# An antibody Fv at the helical surface of YybR

YybR is a putative transcriptional regulator of the helix-turn-helix type. The site examined here was a largely helical surface with a few loop residues, and the binder was an antibody Fv. Its heavy (HC) and light (LC) chains were each numbered sequentially. All structures and binding outcomes were computational predictions, and none was measured.

Target sequence: MKPNTDIICVKSLKKIMEIFGGKWSFLIMGELHDGAKRFNEMNRNLGISTKALSDALKSLEANGIITRTVYPTSPVTVEYSLTEKGRDFEQVFIEMRNWGMKWLKNDI

Starting design: VH: QVQLVQSGAEVKKPGSSVKVSCKASGGSISFWIYTISWVRQAPGQGLEWMGGIDIFFGTTNYAQKFQGRVTITADESTSTAYMELSSLRSEDTAVYYCARINSRGVIIVWGQGTTVTVSS VL: DIQMTQSPSSVSTSVGDRVTITCRASQDIDDYLAWYQQKPGKAPKLLIYDADRLDSGVPSRFSGSGSGTDFTLTISTLQPEDFATYYCQQSKELPFTFGGGTKVDIK

Predicted complex (target, then binder):
């Protein structure tokens, strides 16, 4: 008899990687740490393509990491900001950086 | 919009060193993703890139002209970058700017500049 | 190092004139070119990035064009606030390098 636990373990880790395995996820979270930003401001500050930023924002929104807010201004204002869930991964980001400083600094 | 605020003007003698600070007004987490360049401008002259630092790992690059005289560092806990220029000469009299660059090397934010005067 | 040759070094001109500034790279830099405006006693300000994209808040009378080695900044109808020095910058390779600047003065 083989237990079915390996599939559950792989599924949980795979879900985390779907949220944070994206090429731009942590850069976007860093940009939004100081407050809400518009699409063009993030695009300018990061220097990535419009398509890459759009795809990354859609993924982060779908996973509840960021929220997209539409303000009824003239013209309409759209801003992106971190959710509570998105901010709660801040400590994980810090520890990933600490590990990278220790082991990856000289490879860059 | 995040600002870069630099330390005040300095008057130095030849042979001494100067250390200019550059504080980002945002939080330290946002500072991590910054790349900071240092650019100088002698009186009546153009712009000259000196070097930079990728804050995330503290990786530095220096223009060959300044290699051995310039040291660029950062303190992420205070969101501050530093540029130290040693063995100062009168030709080092300039305004020194810190600047945030994006992933394509575009300067998106400039500090206000720090005037360094080297005179006997 | 990539050399950036900017011309003219200065131009005397009048409000309402069309101003054209050129920048030539010593090797292919694709579209890794930015333009900055600097007024006396002030830090430079980003005008155009990626050769032809206006920064937020930059008036539409400014435009950029070119790719590869030859680039142009155009001010279609010069305004009094446009009298300044303009710099191009390549960011294709380290060290980043700037053109020598173009001073736009009132005639």

In the starting model, CDR-H1 lay against the target from L27 to D34 and reached F93 and I94, while CDR-H2 followed the target helix from F93 to K105. CDR-H3 ran along target residues R44 to G47, with CDR-L2 also meeting R44. Each candidate was built on and compared with the reference, the best design up to that point.

## The contacts around target G47 and D34

Candidate 1 combined T to Y at HC position 59 with R to Y at HC position 104, and produced far looser predicted binding than the reference. HC R104 had rested on target G47, whereas HC T59 had no stable partner. The candidate could not be placed reliably on the target, so its contacts offered no explanation.

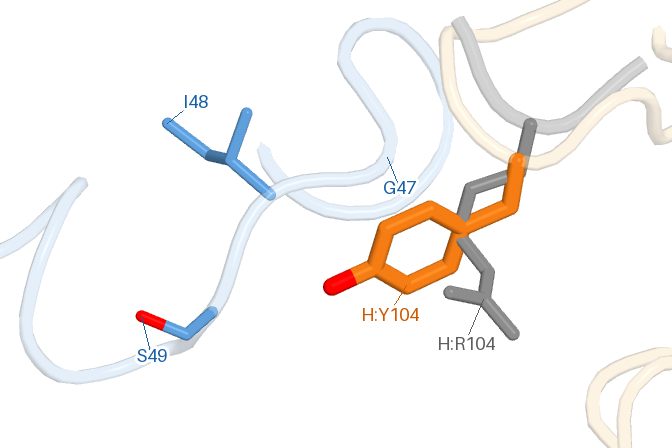
R to Y at HC position 104 near target G47, I48 and S49, with the old side chain gray, the new one orange and target residues blue. Only one of the repeated predictions is pictured each time, with dashes for its possible hydrogen bonds; only those that persist from model to model count as bonds in the text.

Candidate 2, with S to T at HC position 103 and Y to L at LC position 49, behaved in the prediction much like the reference. Threonine kept serine's hydrogen bonds to the backbone of target L46 and G47 and added packing against L46. The LC leucine gave up only a glancing contact with target R44. Neither edit was retained.

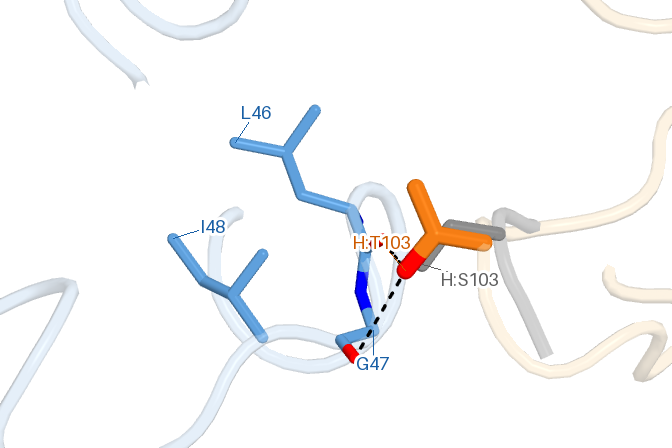
S to T at HC position 103, beside target L46, G47 and I48.

In candidate 3, G to N at HC position 27 and D to W at LC position 55 were expected to weaken binding. HC position 27 exchanged its backbone hydrogen bond to target D34 for contacts with target H33. Tryptophan still lay against target R44 but could not replace the aspartate's salt bridge, and the backbone bond from HC I108 to R44 also disappeared. Either edit could have been responsible.

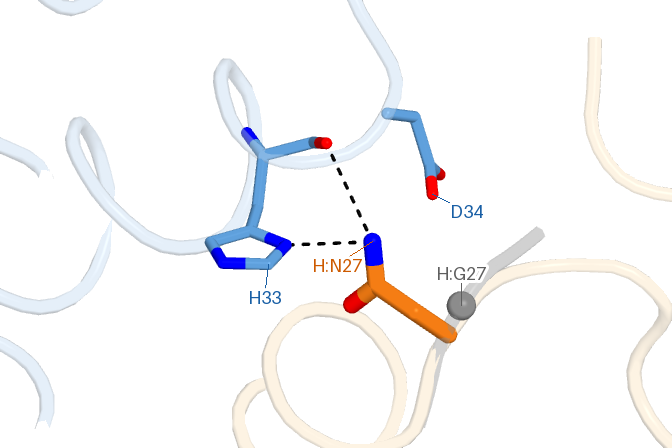
G to N at HC position 27, with target H33 and D34.

## The CDR-H2 aromatics and the surroundings of target R44

For candidate 4, F to R at HC position 56 with T to L at HC position 59, the computed outcome was a large loss. HC F56 had packed against target F93 and R97. No dependable pose emerged, although an arginine there would plausibly sacrifice aromatic packing and bring a like charge close to R97.

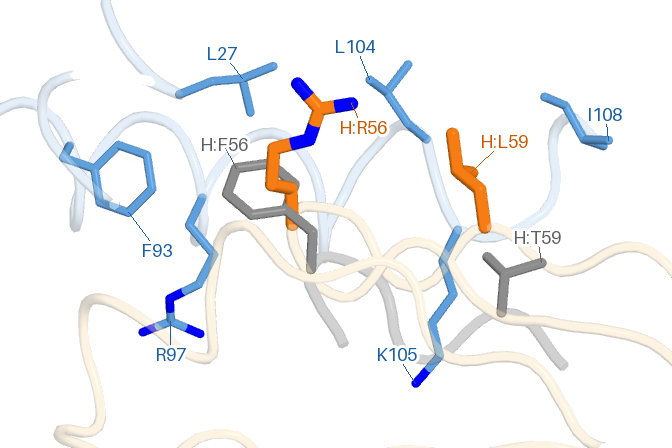
F to R at HC position 56 and T to L at HC position 59, with target residues including F93, R97, L104 and K105.

Candidate 5 paired N to I at HC position 102 with Y to I at LC position 49, and the predicted verdict was far worse binding. HC N102 had hydrogen-bonded to the backbone of target R44, which an isoleucine side chain cannot do. This remained only a possible cause, since the complex was not modelled with confidence.

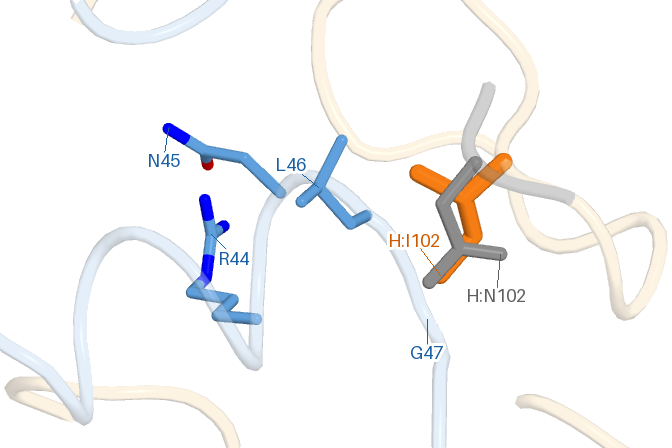
N to I at HC position 102, alongside target R44 to G47.

Candidate 6 carried F to Y at HC position 57 and D to L at LC position 55. Its predicted affinity was lowered. HC F57 had lain across target G100, M101, L104, K105 and I108, but tyrosine only grazed the last of these, perhaps because its hydroxyl suited the mostly nonpolar patch poorly. Target R44 again lost both its salt bridge and its bond to the HC I108 backbone.

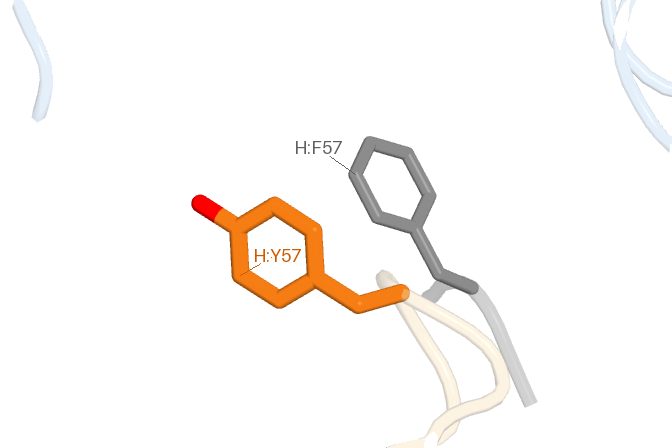
F to Y at HC position 57, with the old binder laid onto the new pose and no target residue near enough to draw.

## CDR-H1 and its neighbouring helices

Candidate 7, I to P at HC position 29 with Y to F at HC position 34, produced looser modelled binding. Isoleucine had spanned target H33, E90, F93 and I94, while proline reached only H33. HC position 34 lost its faint contact with target D34, and the bond from HC G27 to D34 also went, suggesting that proline might have distorted the loop.

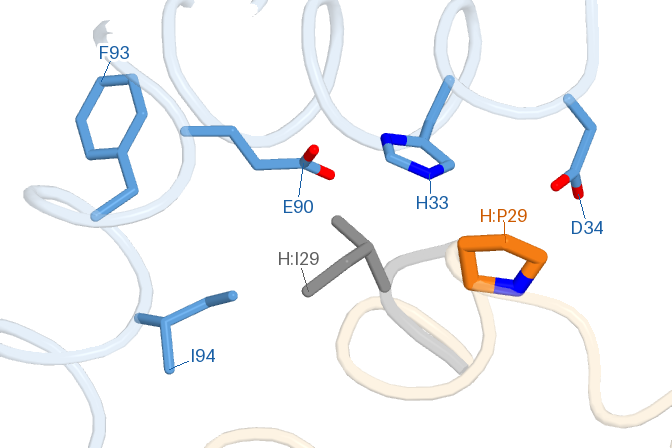
I to P at HC position 29, among target H33, D34, E90, F93 and I94.

With G to K at HC position 26 and D to Y at LC position 55, candidate 8 behaved as a compromised binder in the prediction. Lysine packed against target D34 without forming a salt bridge, and HC G27 lost its bond to that residue. Tyrosine, like tryptophan and leucine before it, kept contact with target R44 while the salt bridge and the HC I108 backbone bond vanished. The recurrence pointed to a need for the aspartate, although it was never edited alone.

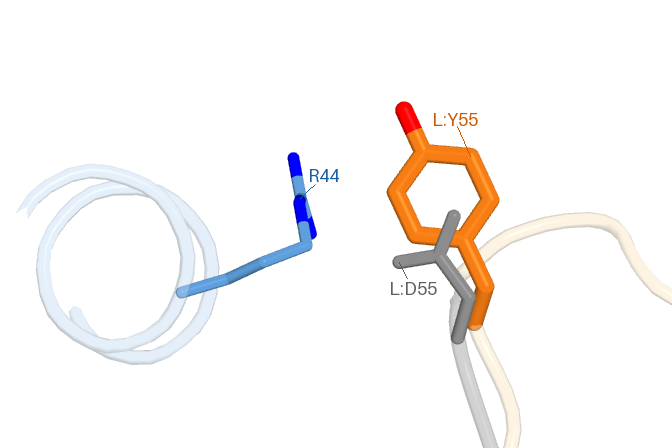
D to Y at LC position 55, next to target R44.

In candidate 9, W to Y at HC position 32 and Y to W at HC position 34 were expected to leave binding about as it was. The smaller ring at HC position 32 kept target F93 and R97 but released I94, and the new tryptophan found no lasting partner. The original indole thus appeared dispensable, but the reference stayed unchanged.

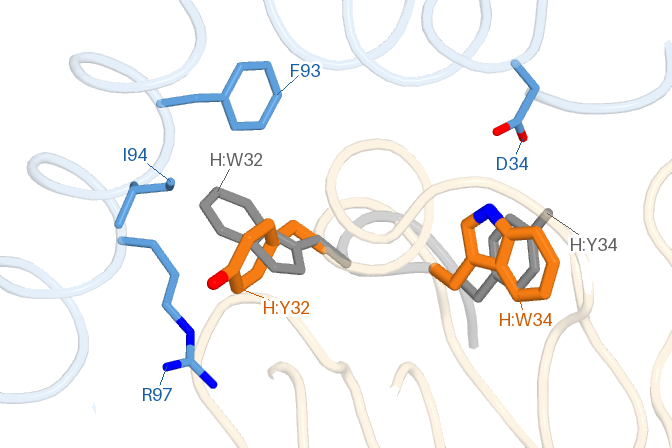
W to Y at HC position 32 and Y to W at HC position 34, with target D34, F93, I94 and R97.

## CDR-H3 along target R44 to G47

The computed outcome for candidate 10, G to N at HC position 27 with N to L at HC position 102, was a large loss. The original residues had hydrogen-bonded to target D34 and R44, respectively. No trustworthy pose was obtained, as with the earlier aliphatic replacement of HC N102, which strengthened the inference that its polar amide mattered.

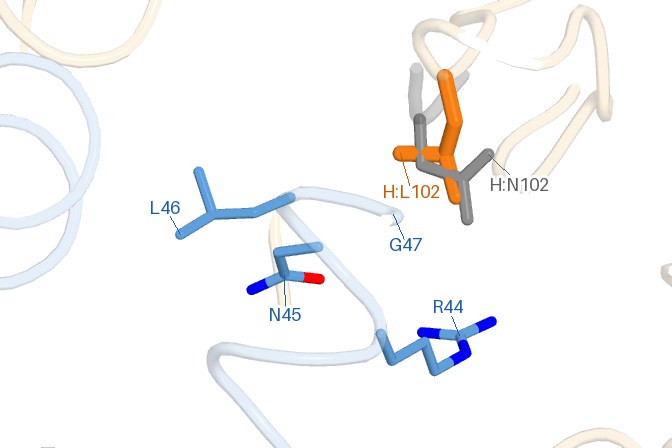
N to L at HC position 102, alongside target R44 to G47.

Candidate 11 joined R to P at HC position 104 to I to D at HC position 108, and the prediction was much worse binding. HC R104 had contacted target G47, and HC I108 had packed against target R44 and N45. The new arrangement was uncertain. Proline may have constrained the loop, or aspartate may have placed a charge where nonpolar packing was needed.

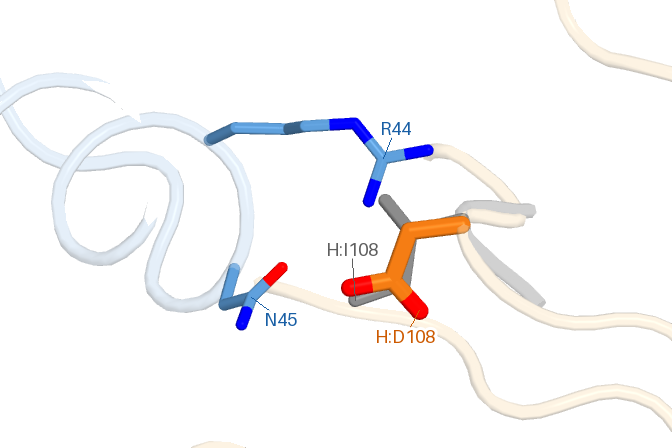
I to D at HC position 108 near target R44 and N45, with the candidate laid onto the earlier design's pose.

Candidate 12 carried G to S at HC position 27 and S to L at HC position 103. Its predicted affinity was raised. HC S27 preserved the backbone bond to target D34 and added side-chain bonds to target H33 and D34. HC L103 gave up the hydroxyl's bonds but kept the main-chain pairing with target L46, and now packed against both L46 and target W24. Either gain could have contributed, and this candidate became the reference.

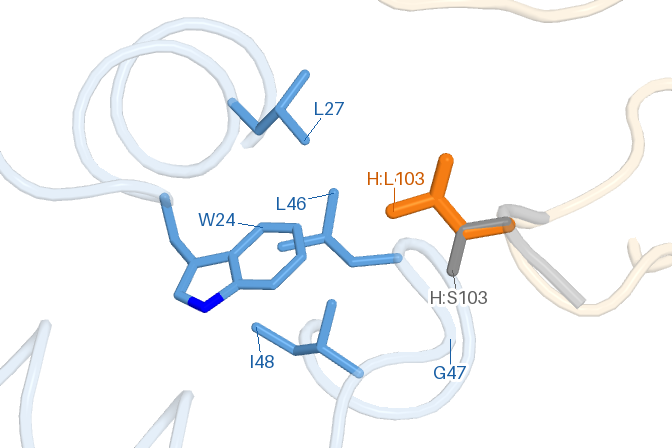
S to L at HC position 103, with target W24, L27 and L46 to I48.

## The helical face around target F93 and M101

Candidate 13, I to W at HC position 29 with F to Y at HC position 57, produced predicted binding roughly equivalent to that of the new reference. There, HC I29 touched target H33 and E90, and tryptophan added target F26, M29, G30, F89 and F93. However, HC Y57 lost the packing on target G100 and M101, and HC F56 lost its backbone bond to target R97. Opposing effects may have cancelled, and neither edit was kept.

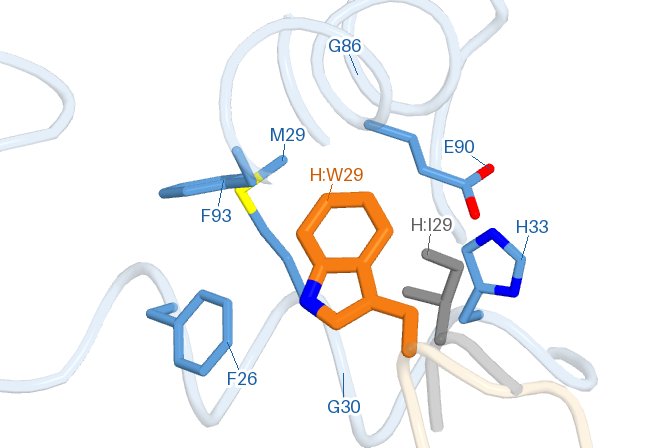
I to W at HC position 29, among target residues including F26, M29, H33, E90 and F93.

Candidate 14, with W to L at HC position 32 and G to L at HC position 58, behaved as an improved binder in the model. HC L32 retained contact with target F93 and R97, while HC L58 reached target M101 from a previously unengaged position. The HC I55 backbone also gained a bond to R97. Broader coverage of this helix was a plausible cause, and both edits passed into the reference.

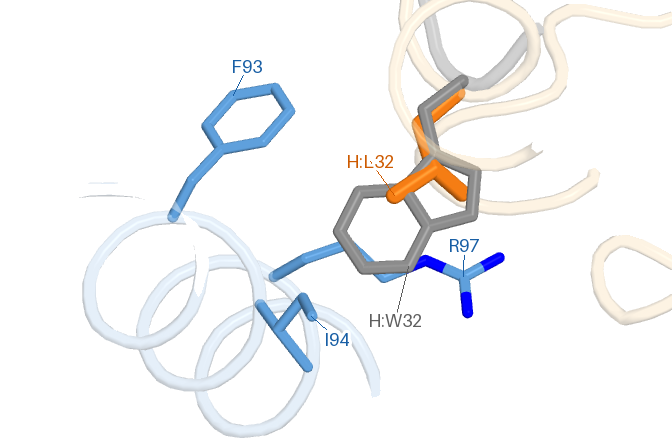
W to L at HC position 32, facing target F93, I94 and R97.

## The surface around target G30

In candidate 15, I to P at HC position 33 and L to V at HC position 103 were expected to weaken binding greatly. HC I33 had covered target L27, G30, E31 and F93, of which proline kept only L27, and HC S30 lost its bond to target G30. The shorter valine held target L46 but no longer reached W24. Both loops therefore lost packing.

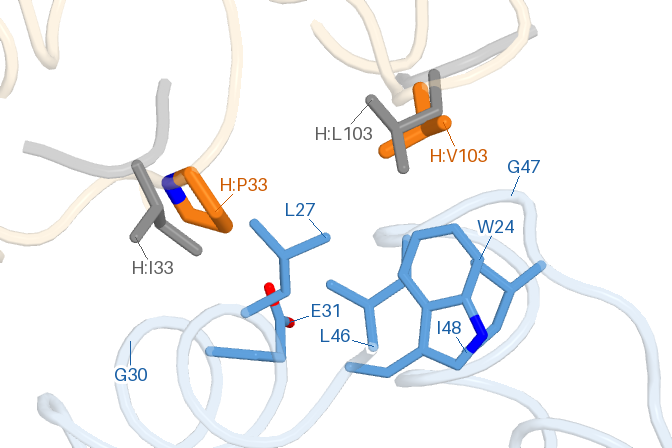
I to P at HC position 33 and L to V at HC position 103, with target residues including W24, L27, G30, E31 and L46.

For candidate 16, G to P at HC position 26 with S to L at HC position 30, the predicted outcome was a large loss. HC S30 had hydrogen-bonded to target D34 and the backbone of target G30, whereas leucine merely rested on G30. Proline made no stable contact, and neighbouring HC S27 lost its bonds to target H33 and D34. The collapse of this polar network probably accounted for the result.

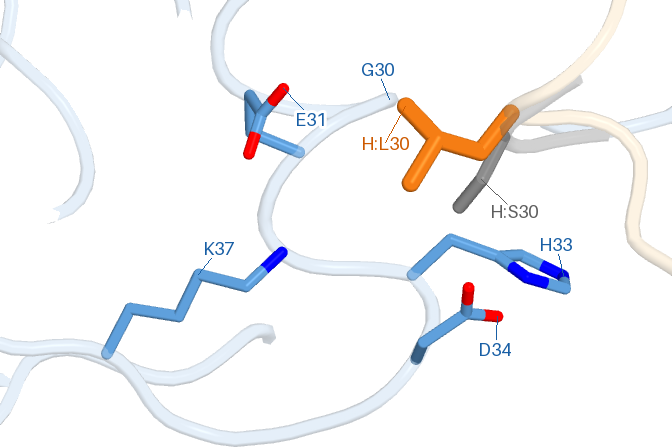
S to L at HC position 30, near target G30, E31, H33, D34 and K37.

Candidate 17 carried S to N at HC position 30 and L to K at LC position 94. Relative to the reference, its predicted affinity was raised. Asparagine kept the bond to the target G30 backbone and packed against target D34 instead of bonding to it. LC position 94 had no steady contact before or after. HC F57 gained a backbone bond to target K105, but some contacts with target H33 and F93 were lost, so the interface did not clearly explain the gain. Both edits were retained.

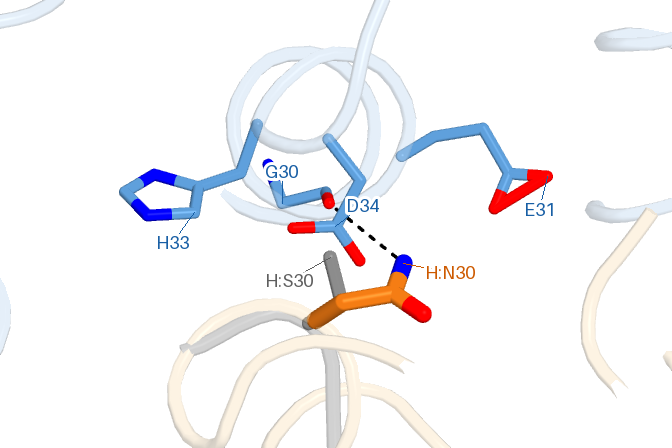
S to N at HC position 30, near target G30, E31, H33 and D34.

## The interface as a whole

Candidate 17 was the best design overall and was predicted to bind far better than the start. It differed by HC S27, N30, L32, L58 and L103, and by LC K94.

Final design: VH: QVQLVQSGAEVKKPGSSVKVSCKASGSSINFLIYTISWVRQAPGQGLEWMGGIDIFFLTTNYAQKFQGRVTITADESTSTAYMELSSLRSEDTAVYYCARINLRGVIIVWGQGTTVTVSS VL: DIQMTQSPSSVSTSVGDRVTITCRASQDIDDYLAWYQQKPGKAPKLLIYDADRLDSGVPSRFSGSGSGTDFTLTISTLQPEDFATYYCQQSKEKPFTFGGGTKVDIK

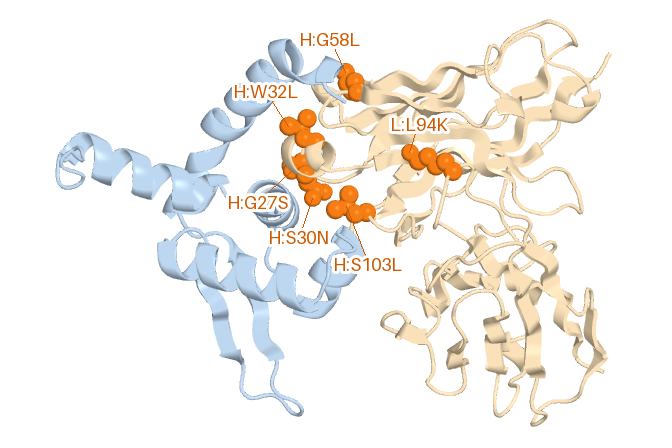
The whole final complex, with the target pale blue, the binder pale orange and side chains that differ from the start shown as orange spheres.

Because edits always came in pairs, preferences at single positions remained inferences. The predictions favored nonpolar side chains against the target helices: isoleucine at HC positions 29 and 33, phenylalanine at HC 56 and 57, leucine at HC 58, and a leucine at HC 103 long enough to reach target W24. HC position 32 did not require a large aromatic ring.

They also favored keeping the polar anchors. These were serine at HC 27 for target D34, a compact hydrogen-bond donor at HC 30 for target G30, and HC N102, the HC I108 backbone and the acidic LC D55 around target R44. They argued against proline in the contacting stretches of CDR-H1 and CDR-H3, aliphatic residues at HC 30 or 102, arginine at HC 56, aspartate at HC 108, and loss of the negative charge at LC 55.